The target is a bacterial YgiT-type zinc finger protein.

Target sequence: MKCIICHGDNIQMTMIQETLKIENDLVYVPISIPVCRNCGERYYDRKTMRFLEQLYQTLRKEKQMNLQEIGKILLYSCDNVQSELNQIRSHL

Starting nanobody, numbered sequentially along the chain: QVQLVESGGGLVQAGGSLRLSCTASGYSFSSYRMAWYRQAPGKERELVAAITPFGSENYADSVKGRFTISRDNTKNTVSLQMDSLKPEDTAVYYCNAKRPEAGFDPSGYFWGQGTQVTVSS

Structure prediction before any mutation:
Amino acid sequence: MKCIICHGDNIQMTMIQETLKIENDLVYVPISIPVCRNCGERYYDRKTMRFLEQLYQTLRKEKQMNLQEIGKILLYSCDNVQSELNQIRSHL
Amino acid sequence: QVQLVESGGGLVQAGGSLRLSCTASGYSFSSYRMAWYRQAPGKERELVAAITPFGSENYADSVKGRFTISRDNTKNTVSLQMDSLKPEDTAVYYCNAKRPEAGFDPSGYFWGQGTQVTVSS
């Protein structure tokens, strides 16, 4: 099988972590798909794309099945960031 | 059917920045995977960055942390912000739209004509 992009013949089923962005969450979805080992092109079929789309829509509705929390994304909540920066002296 | 027009290429010094933009015309932009590829002289075309309709981003290892792909479905545009540019980033950059279920079907891939990026040391 030749890669459509680089025409190499090194396409292998590879486990990847597909990332879904759901508001402020990152959800990693382990899927095995063909990947060109020369140029990195990923090959998705209809079944895989349908699964990812359905999963994306499900997670947007806050139906959280089969998830494991592995970290948090936090926002430094400071309306006064510039004021805090201005209070920092650079010398003397 | 899908037409892609790139802009924003040019000559820049190493360490500099460029922003590439690609405007799509045609139907169903929001359902397509959008991507940037590049091809340097004597090398095969390679994936630089891709973004799916549901926000999944994928980057080549050589550009992680320096390049950021984004899309605006209301303006039918995909952009590539390129920071900390290096001479090895010199290439023709191609905008790409891929039909979601294309698999190995080349007719599901749509390409722009490319824009030159040259990074001088």
């Amino acid at each position: 099988m030749k890669c459509i992009i680089c025409h190499g013949d090194n396409i292998q089923m590879t486990m990847i972590q597909e990332t879904l962005k759901i508001e402020n969450d990152l959800v990693y979805v382990p899927i095995s798909i063909p990947v060109c080992r020369n140029c990195g092109e990923r090959y998705y079929d209809r079944k895989t794309m349908r699964f990812l789309e359905q999963l994306y829509q499900t997670l947007r509705k806050e139906k959280q099945m089969n998830l494991q929390e592995i970290g948090k994304i936090l926002l430094y909540s400071c309306d006064n960031v510039q004021s805090e920066l201005n209070q920092i002296r650079s010398h003397l | 059917q899908v037409q892609l027009v790139e802009s924003g290429g040019g000559l820049v010094q190493a360490g500099g920045s460029l922003r590439l933009s690609c405007t799509a015309s045609g139907y169903s932009f929001s359902s397509y995977r959008m991507a940037w590829y590049r091809q340097a002289p004597g090398k095969e075309r390679e994936l630089v960055a891709a973004i799916t309709p549901f926000g999944s981003e994928n980057y080549a290892d050589s550009v992680k942390g320096r390049f950021t792909i984004s899309r605006d479905n209301t303006k039918n545009t995909v952009s590539l912000q390129m920071d900390s540019l290096k001479p090895e980033d010199t290439a023709v950059y191609y905008c790409n739209a891929k039909r979601p279920e294309a698999g190995f079907d080349p007719s599901g891939y749509f390409w722009g004509q490319g824009t030159q990026v040259t990074v001088s040391s």

All structures and effects described here are model predictions, plausible but not verified by measurement.

The first mutant changed the binder's CDR3 phenylalanine 104 to leucine, and predicted affinity was essentially unchanged. Phe104 had packed against the target's Met1, Ile11, Pro34 and Tyr43, whereas leucine reached only Met1 and Tyr43. New contacts from framework Leu47 to target Cys39 and Gly40 may have offset this and other losses. The starting design remained the running best.

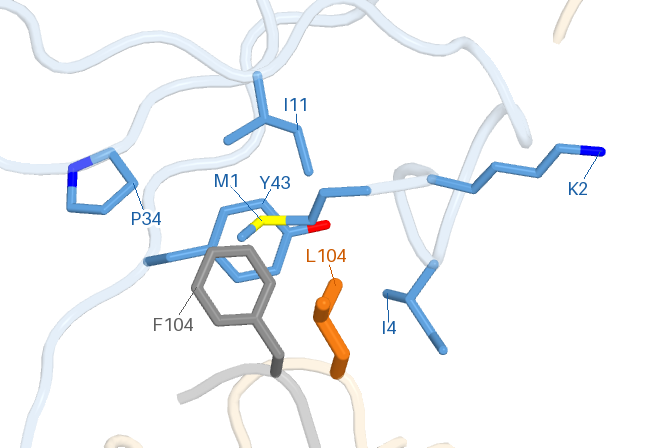
Phenylalanine 104 to leucine near target Met1, Ile11 and Tyr43, with the old side chain gray, the new one orange and target residues blue. Each close-up shows one of several predicted models, with close polar atoms joined by dashes; the text counts only contacts that most of the models share.

Next, glycine 55 to asparagine in CDR2 was paired with tyrosine 109 to leucine in CDR3. Predicted affinity rose sharply. Gly55 had only grazed the target, but Asn55 hydrogen-bonded to the backbone of target Lys21 and packed against Tyr56. Leu109 gave up tyrosine's hydrogen bond to target Glu41 while staying on Ile4 and Ile5, natural partners for an aliphatic side chain. This mutant could not apportion the gain, and both substitutions entered the running best.

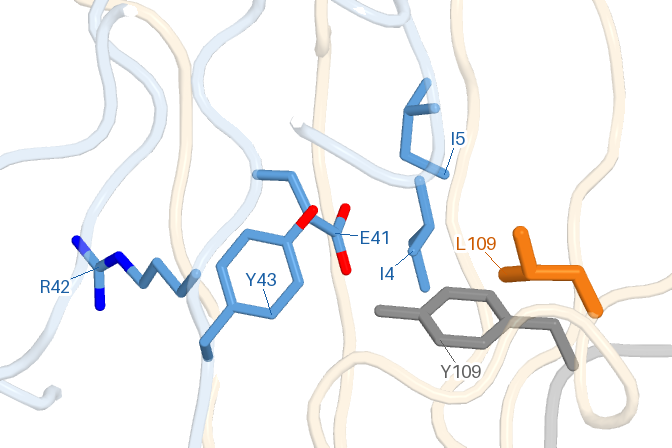
Tyrosine 109 to leucine beside target Ile4, Ile5 and Glu41.

Shortening CDR3 glutamate 101 to aspartate gave higher predicted affinity. Glutamate had brushed target Tyr44 and Arg46, and aspartate brushed only Arg46, while binder Pro100 lost its packing on Met49. These contacts did not explain the gain. Asp101 was carried forward.

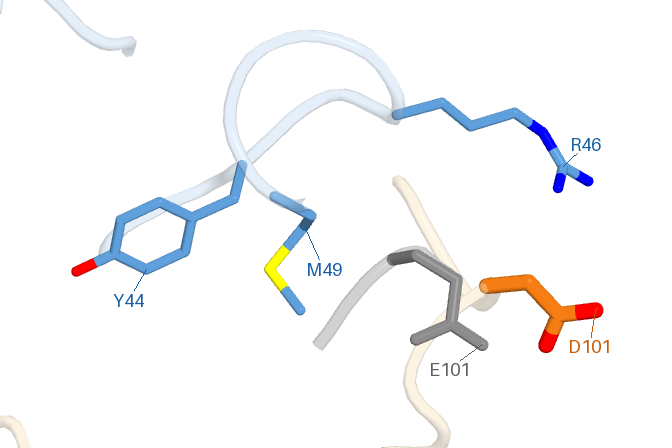
Glutamate 101 to aspartate near target Tyr44 and Arg46.

Changing phenylalanine 104 to threonine was expected to hurt considerably. Threonine still touched target Met1 and Tyr43 but no longer reached Ile11. A small, partly polar side chain probably covered this hydrophobic patch poorly, and Phe104 stayed.

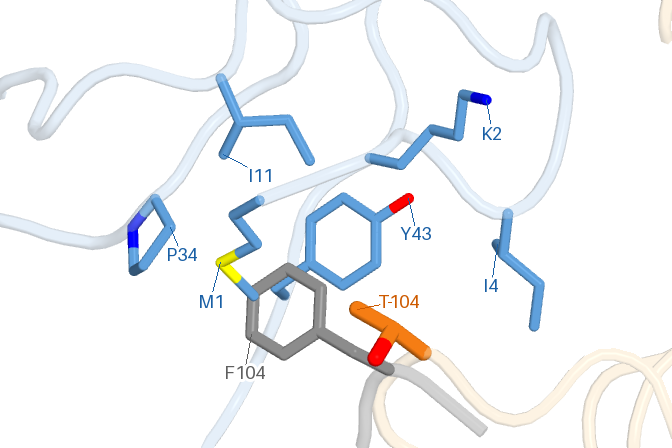
Phenylalanine 104 to threonine near target Met1, Ile11 and Tyr43.

A double mutant combined glutamate 57 to aspartate in CDR2 with aspartate 101 back to glutamate, and predicted affinity fell. Asp57 kept the salt bridge to target Lys21 but lost the packing that the longer glutamate had supplied. Glu101 again made only glancing contacts. Because undoing the earlier gain at 101 could alone account for the fall, the effect of Asp57 remained uncertain. Neither was kept.

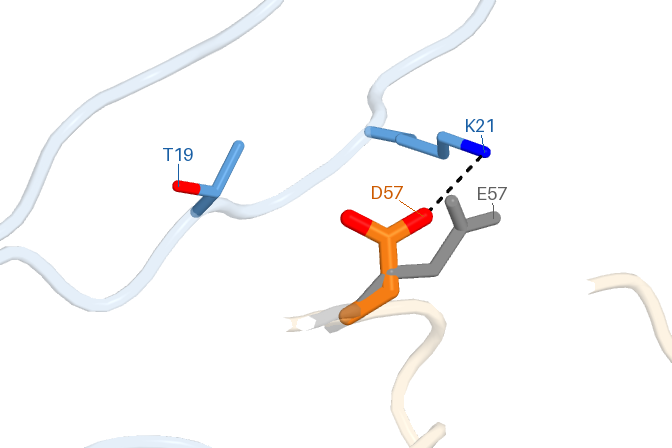
Glutamate 57 to aspartate near target Thr19 and Lys21.

With CDR2 phenylalanine 54 to histidine and leucine 109 to phenylalanine, predicted affinity was much lower. Phe54 had lain against target Glu18, Leu20, Met49, Leu52 and Tyr56, and Leu109 against Ile4 and Ile5. The mutant could not be placed reliably on the target, so its contacts were unknown. Either the more polar ring at 54 or the bulkier residue at 109 might have been responsible, and both were discarded.

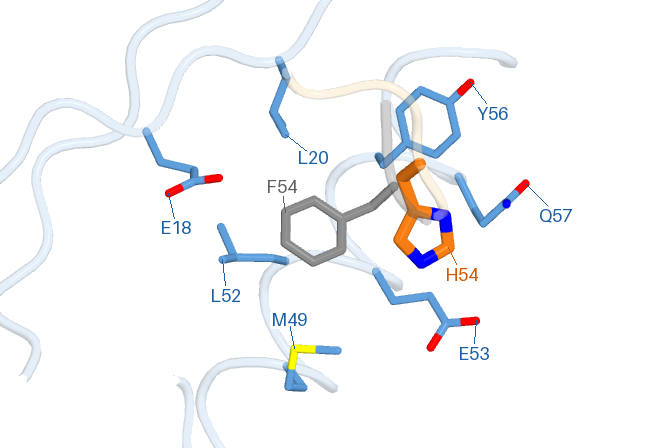
Phenylalanine 54 to histidine, overlaid on the earlier design's pose, near target Leu20, Met49, Leu52 and Tyr56.

A single substitution, phenylalanine 54 to asparagine, made predicted affinity fall steeply. Asparagine packed only on target Leu52 and Glu53, abandoning Glu18, Leu20, Met49 and Tyr56. This largely nonpolar surface between strand and helix appeared to need a broad hydrophobic group, which a small amide could not provide. Phe54 was retained.

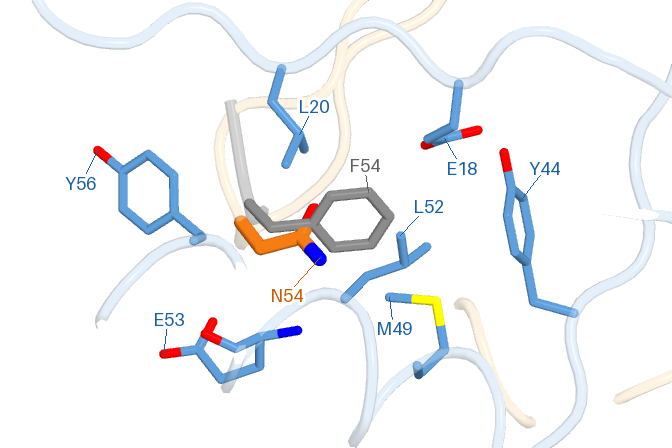
Phenylalanine 54 to asparagine near target Leu20, Leu52, Glu53 and Tyr56.

Trimming CDR2 asparagine 58 to alanine was also expected to hurt greatly. Asn58 had packed against target Arg42, which the alanine methyl group scarcely reached. The amide may have suited the long, polar arginine, although the penalty was large for so modest a change in contact. The running best kept Asn58.

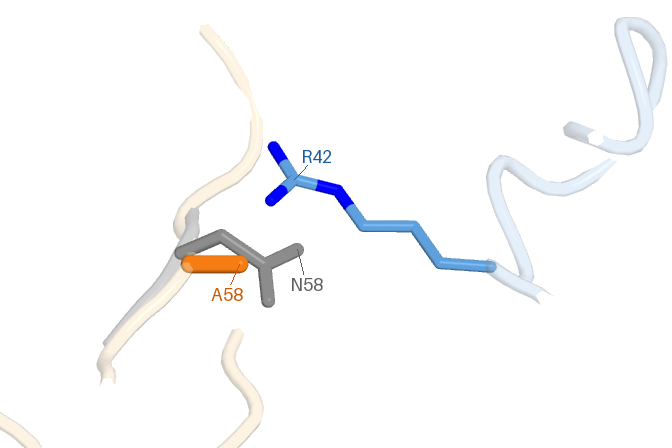
Asparagine 58 to alanine beside target Arg42.

When leucine 109 was returned to tyrosine, predicted affinity was lower. Tyrosine packed on target Ile4 and Ile5 and regained its hydrogen bond to Glu41, but framework Tyr37 and Leu47 lost their contacts with target Cys39 and Gly40. The smaller leucine may have let the framework settle closer. It stayed, and this reversal showed that it was beneficial in its own right.

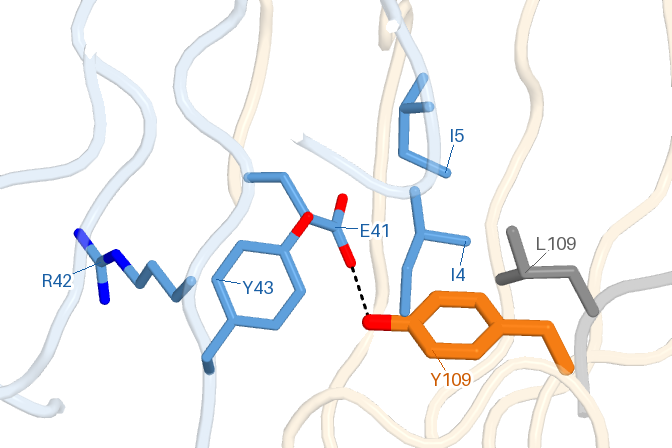
Leucine 109 to tyrosine beside target Ile4, Ile5 and Glu41.

Phenylalanine 104 to alanine produced a large fall in predicted affinity. Like threonine, alanine touched target Met1 and Tyr43 but missed Ile11, and nearby binder Pro106 also slipped off Ile4. A methyl group was presumably too small for the patch, and the mutant was set aside.

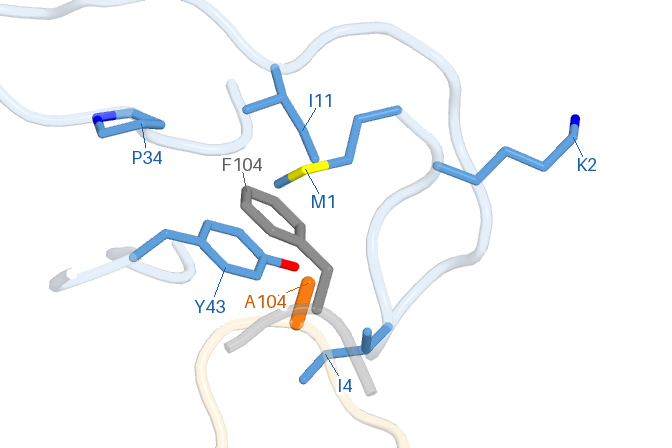
Phenylalanine 104 to alanine near target Met1, Ile4, Ile11 and Tyr43.

Another mutant joined asparagine 96 to phenylalanine, at the base of CDR3, with phenylalanine 104 to leucine. Its predicted affinity was far lower. Phe96 packed on target Ile5, which asparagine had only skimmed, and Leu104 exchanged Ile11 for Ile4. Elsewhere, binder Asn55 lost a hydrogen bond to the Lys21 backbone. Leucine's earlier neutrality cast suspicion on Phe96, but that result came from a different background. Neither substitution was adopted.

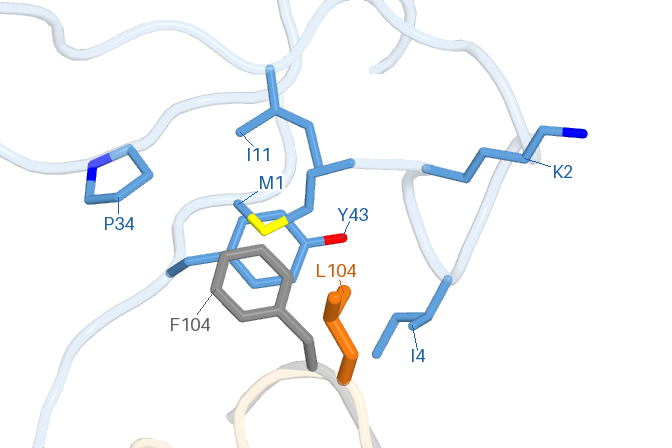
Phenylalanine 104 to leucine near target Met1, Ile4, Ile11 and Tyr43.

Introducing asparagine 58 to tryptophan together with CDR3 aspartate 105 to tryptophan was expected to hurt severely. Asn58 had rested on target Arg42, and Asp105 had just reached Ile4. The mutant yielded no dependable binding arrangement, so crowding by either large ring was only a possible explanation. The running best was unchanged.

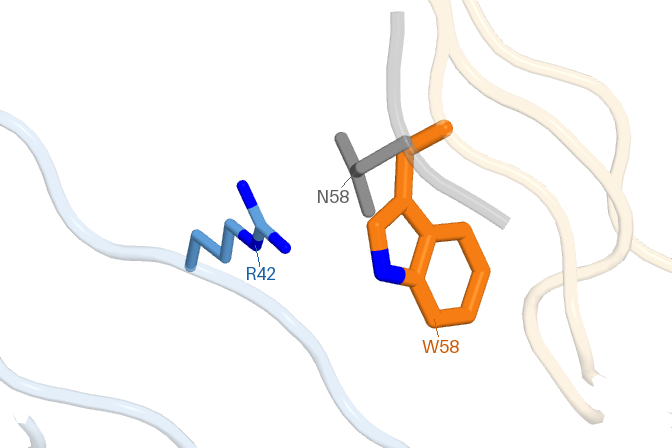
Asparagine 58 to tryptophan beside target Arg42.

For phenylalanine 104 to isoleucine, predicted affinity fell a long way. Isoleucine held on to target Met1 but lost Ile11 and Tyr43, and a new salt bridge from binder Asp101 to Arg46 did not make up the difference. Though hydrophobic, the branched side chain seemed to fit poorly in this background, so Phe104 remained.

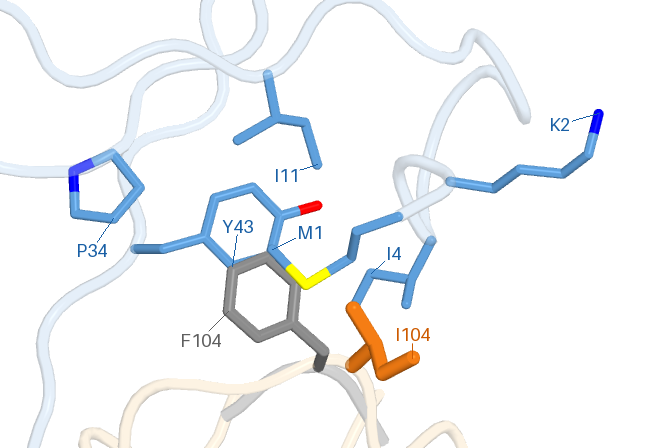
Phenylalanine 104 to isoleucine near target Met1, Ile11 and Tyr43.

Predicted affinity was lower when asparagine 96 was changed to threonine. The faint contact with target Ile5 disappeared, and binder Lys98 lost its hydrogen bond to the Arg42 backbone. Asn96 may have mattered more for positioning CDR3 than for touching the target, and it was kept.

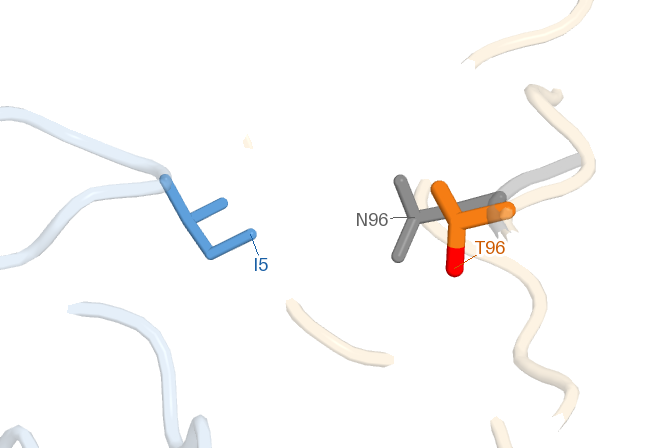
Asparagine 96 to threonine near target Ile5.

The following mutant combined CDR2 proline 53 to isoleucine with phenylalanine 104 to isoleucine, and predicted affinity rose. Pro53 had made no lasting contact, while Ile53 lightly touched Met49, Glu53 and Tyr56 on the target helix. Its neighbor Phe54 gained a backbone hydrogen bond to target Lys21, and binder Ser56 packed on Thr19. Ile104 lacked phenylalanine's contact with Ile11 but now lay against Met1, Ile4 and Tyr43. Since Ile104 alone had been strongly unfavorable, Ile53 accounted for the turnaround, perhaps because removing proline's backbone constraint let CDR2 reseat. This mutant became the running best.

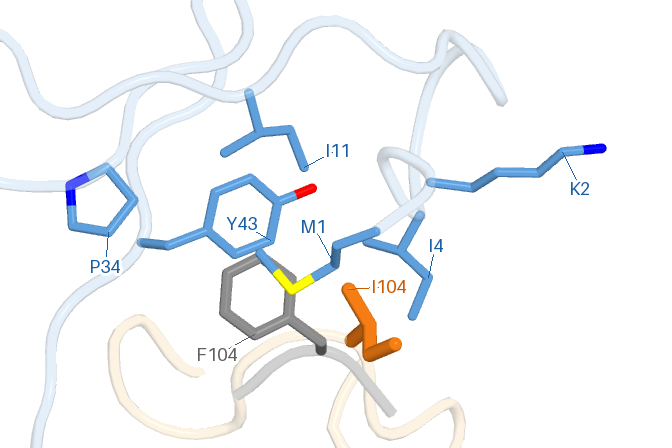
Phenylalanine 104 to isoleucine near target Met1, Ile4 and Tyr43.

Two CDR3 substitutions, proline 100 to phenylalanine and proline 106 to isoleucine, gave much lower predicted affinity. Phe100 kept the packing on target Tyr44 and Met49 and added Leu52, but lost proline's backbone hydrogen bond to Tyr44. Ile106 packed more firmly on Ile4, while binder Phe54 lost its backbone bond to Lys21. Loop shape and backbone pairing may have outweighed the added hydrophobic contact, though the two substitutions could not be separated. Both prolines stayed.

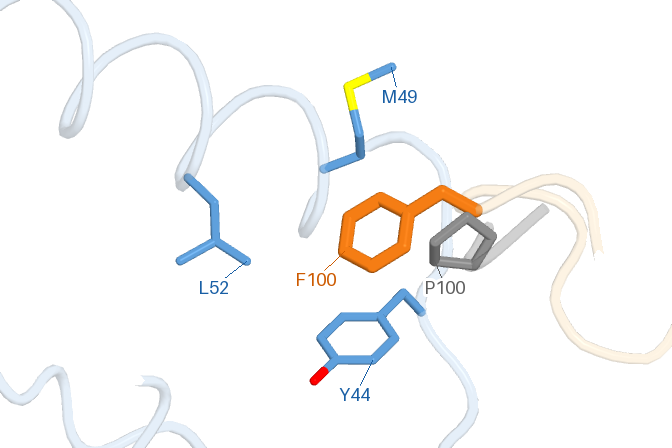
Proline 100 to phenylalanine near target Tyr44, Met49 and Leu52.

Pairing CDR1 serine 28 to threonine with isoleucine 104 to phenylalanine left predicted affinity about level. Neither residue at 28 engaged the target steadily. Phe104 regained target Ile11 in place of Ile4 and kept Met1 and Tyr43, suggesting that either hydrophobic residue could serve once Ile53 was present. The running best stood.

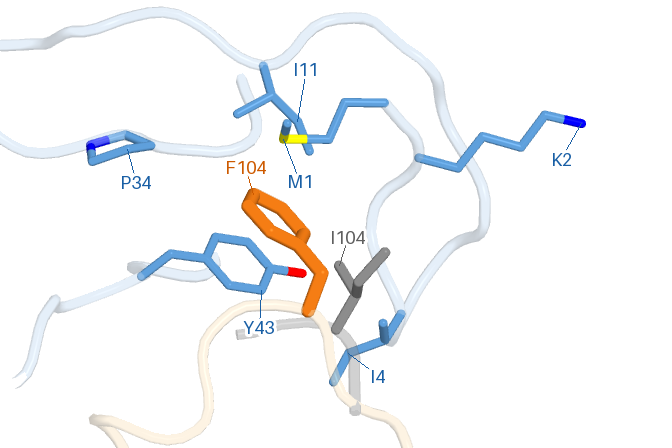
Isoleucine 104 to phenylalanine near target Met1, Ile4, Ile11 and Tyr43.

The best design overall carried Ile53, Asn55, Asp101, Ile104 and Leu109. Its predicted affinity was far higher than that of the starting nanobody, although the modelled interface was only moderately certain.

Final sequence: QVQLVESGGGLVQAGGSLRLSCTASGYSFSSYRMAWYRQAPGKERELVAAITIFNSENYADSVKGRFTISRDNTKNTVSLQMDSLKPEDTAVYYCNAKRPDAGIDPSGLFWGQGTQVTVSS

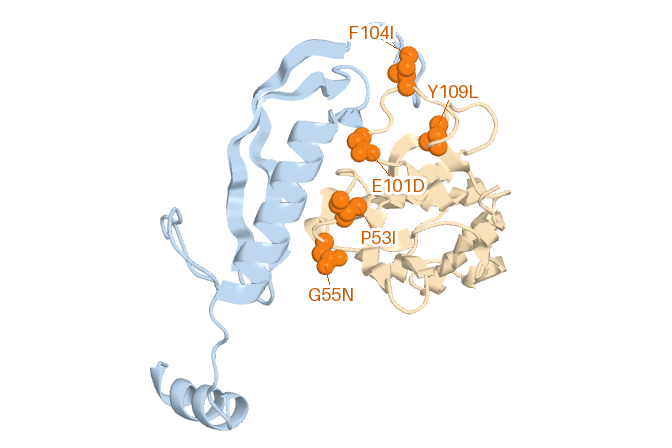
The whole final complex, with the target pale blue, the binder pale orange and side chains that differ from the start as orange spheres.

The predictions favored a binder that covered two hydrophobic regions of this target. Around target Leu20, Leu52 and Tyr56, they favored phenylalanine at binder position 54, flanked by Ile53 and by Asn55, which finally hydrogen-bonded to Tyr56. Around target Met1, Ile4, Ile5 and Tyr43, they favored leucine over tyrosine at 109 and a sizeable hydrophobic residue at 104, where phenylalanine was dependable and isoleucine served only alongside Ile53.

Between these regions, the best model paired the binder's positively charged Arg33 and Lys98 with target Glu41, although neither was varied. It also set the Pro100 backbone against target Tyr44 and the short, acidic Asp101 beside Arg46. The predictions favored keeping Asn58 and Asn96, and avoiding small or polar replacements at 54 and 104. They also argued for caution with added bulk, since every paired substitution that put a new aromatic ring at 58, 96, 100, 105 or 109 was expected to hurt greatly.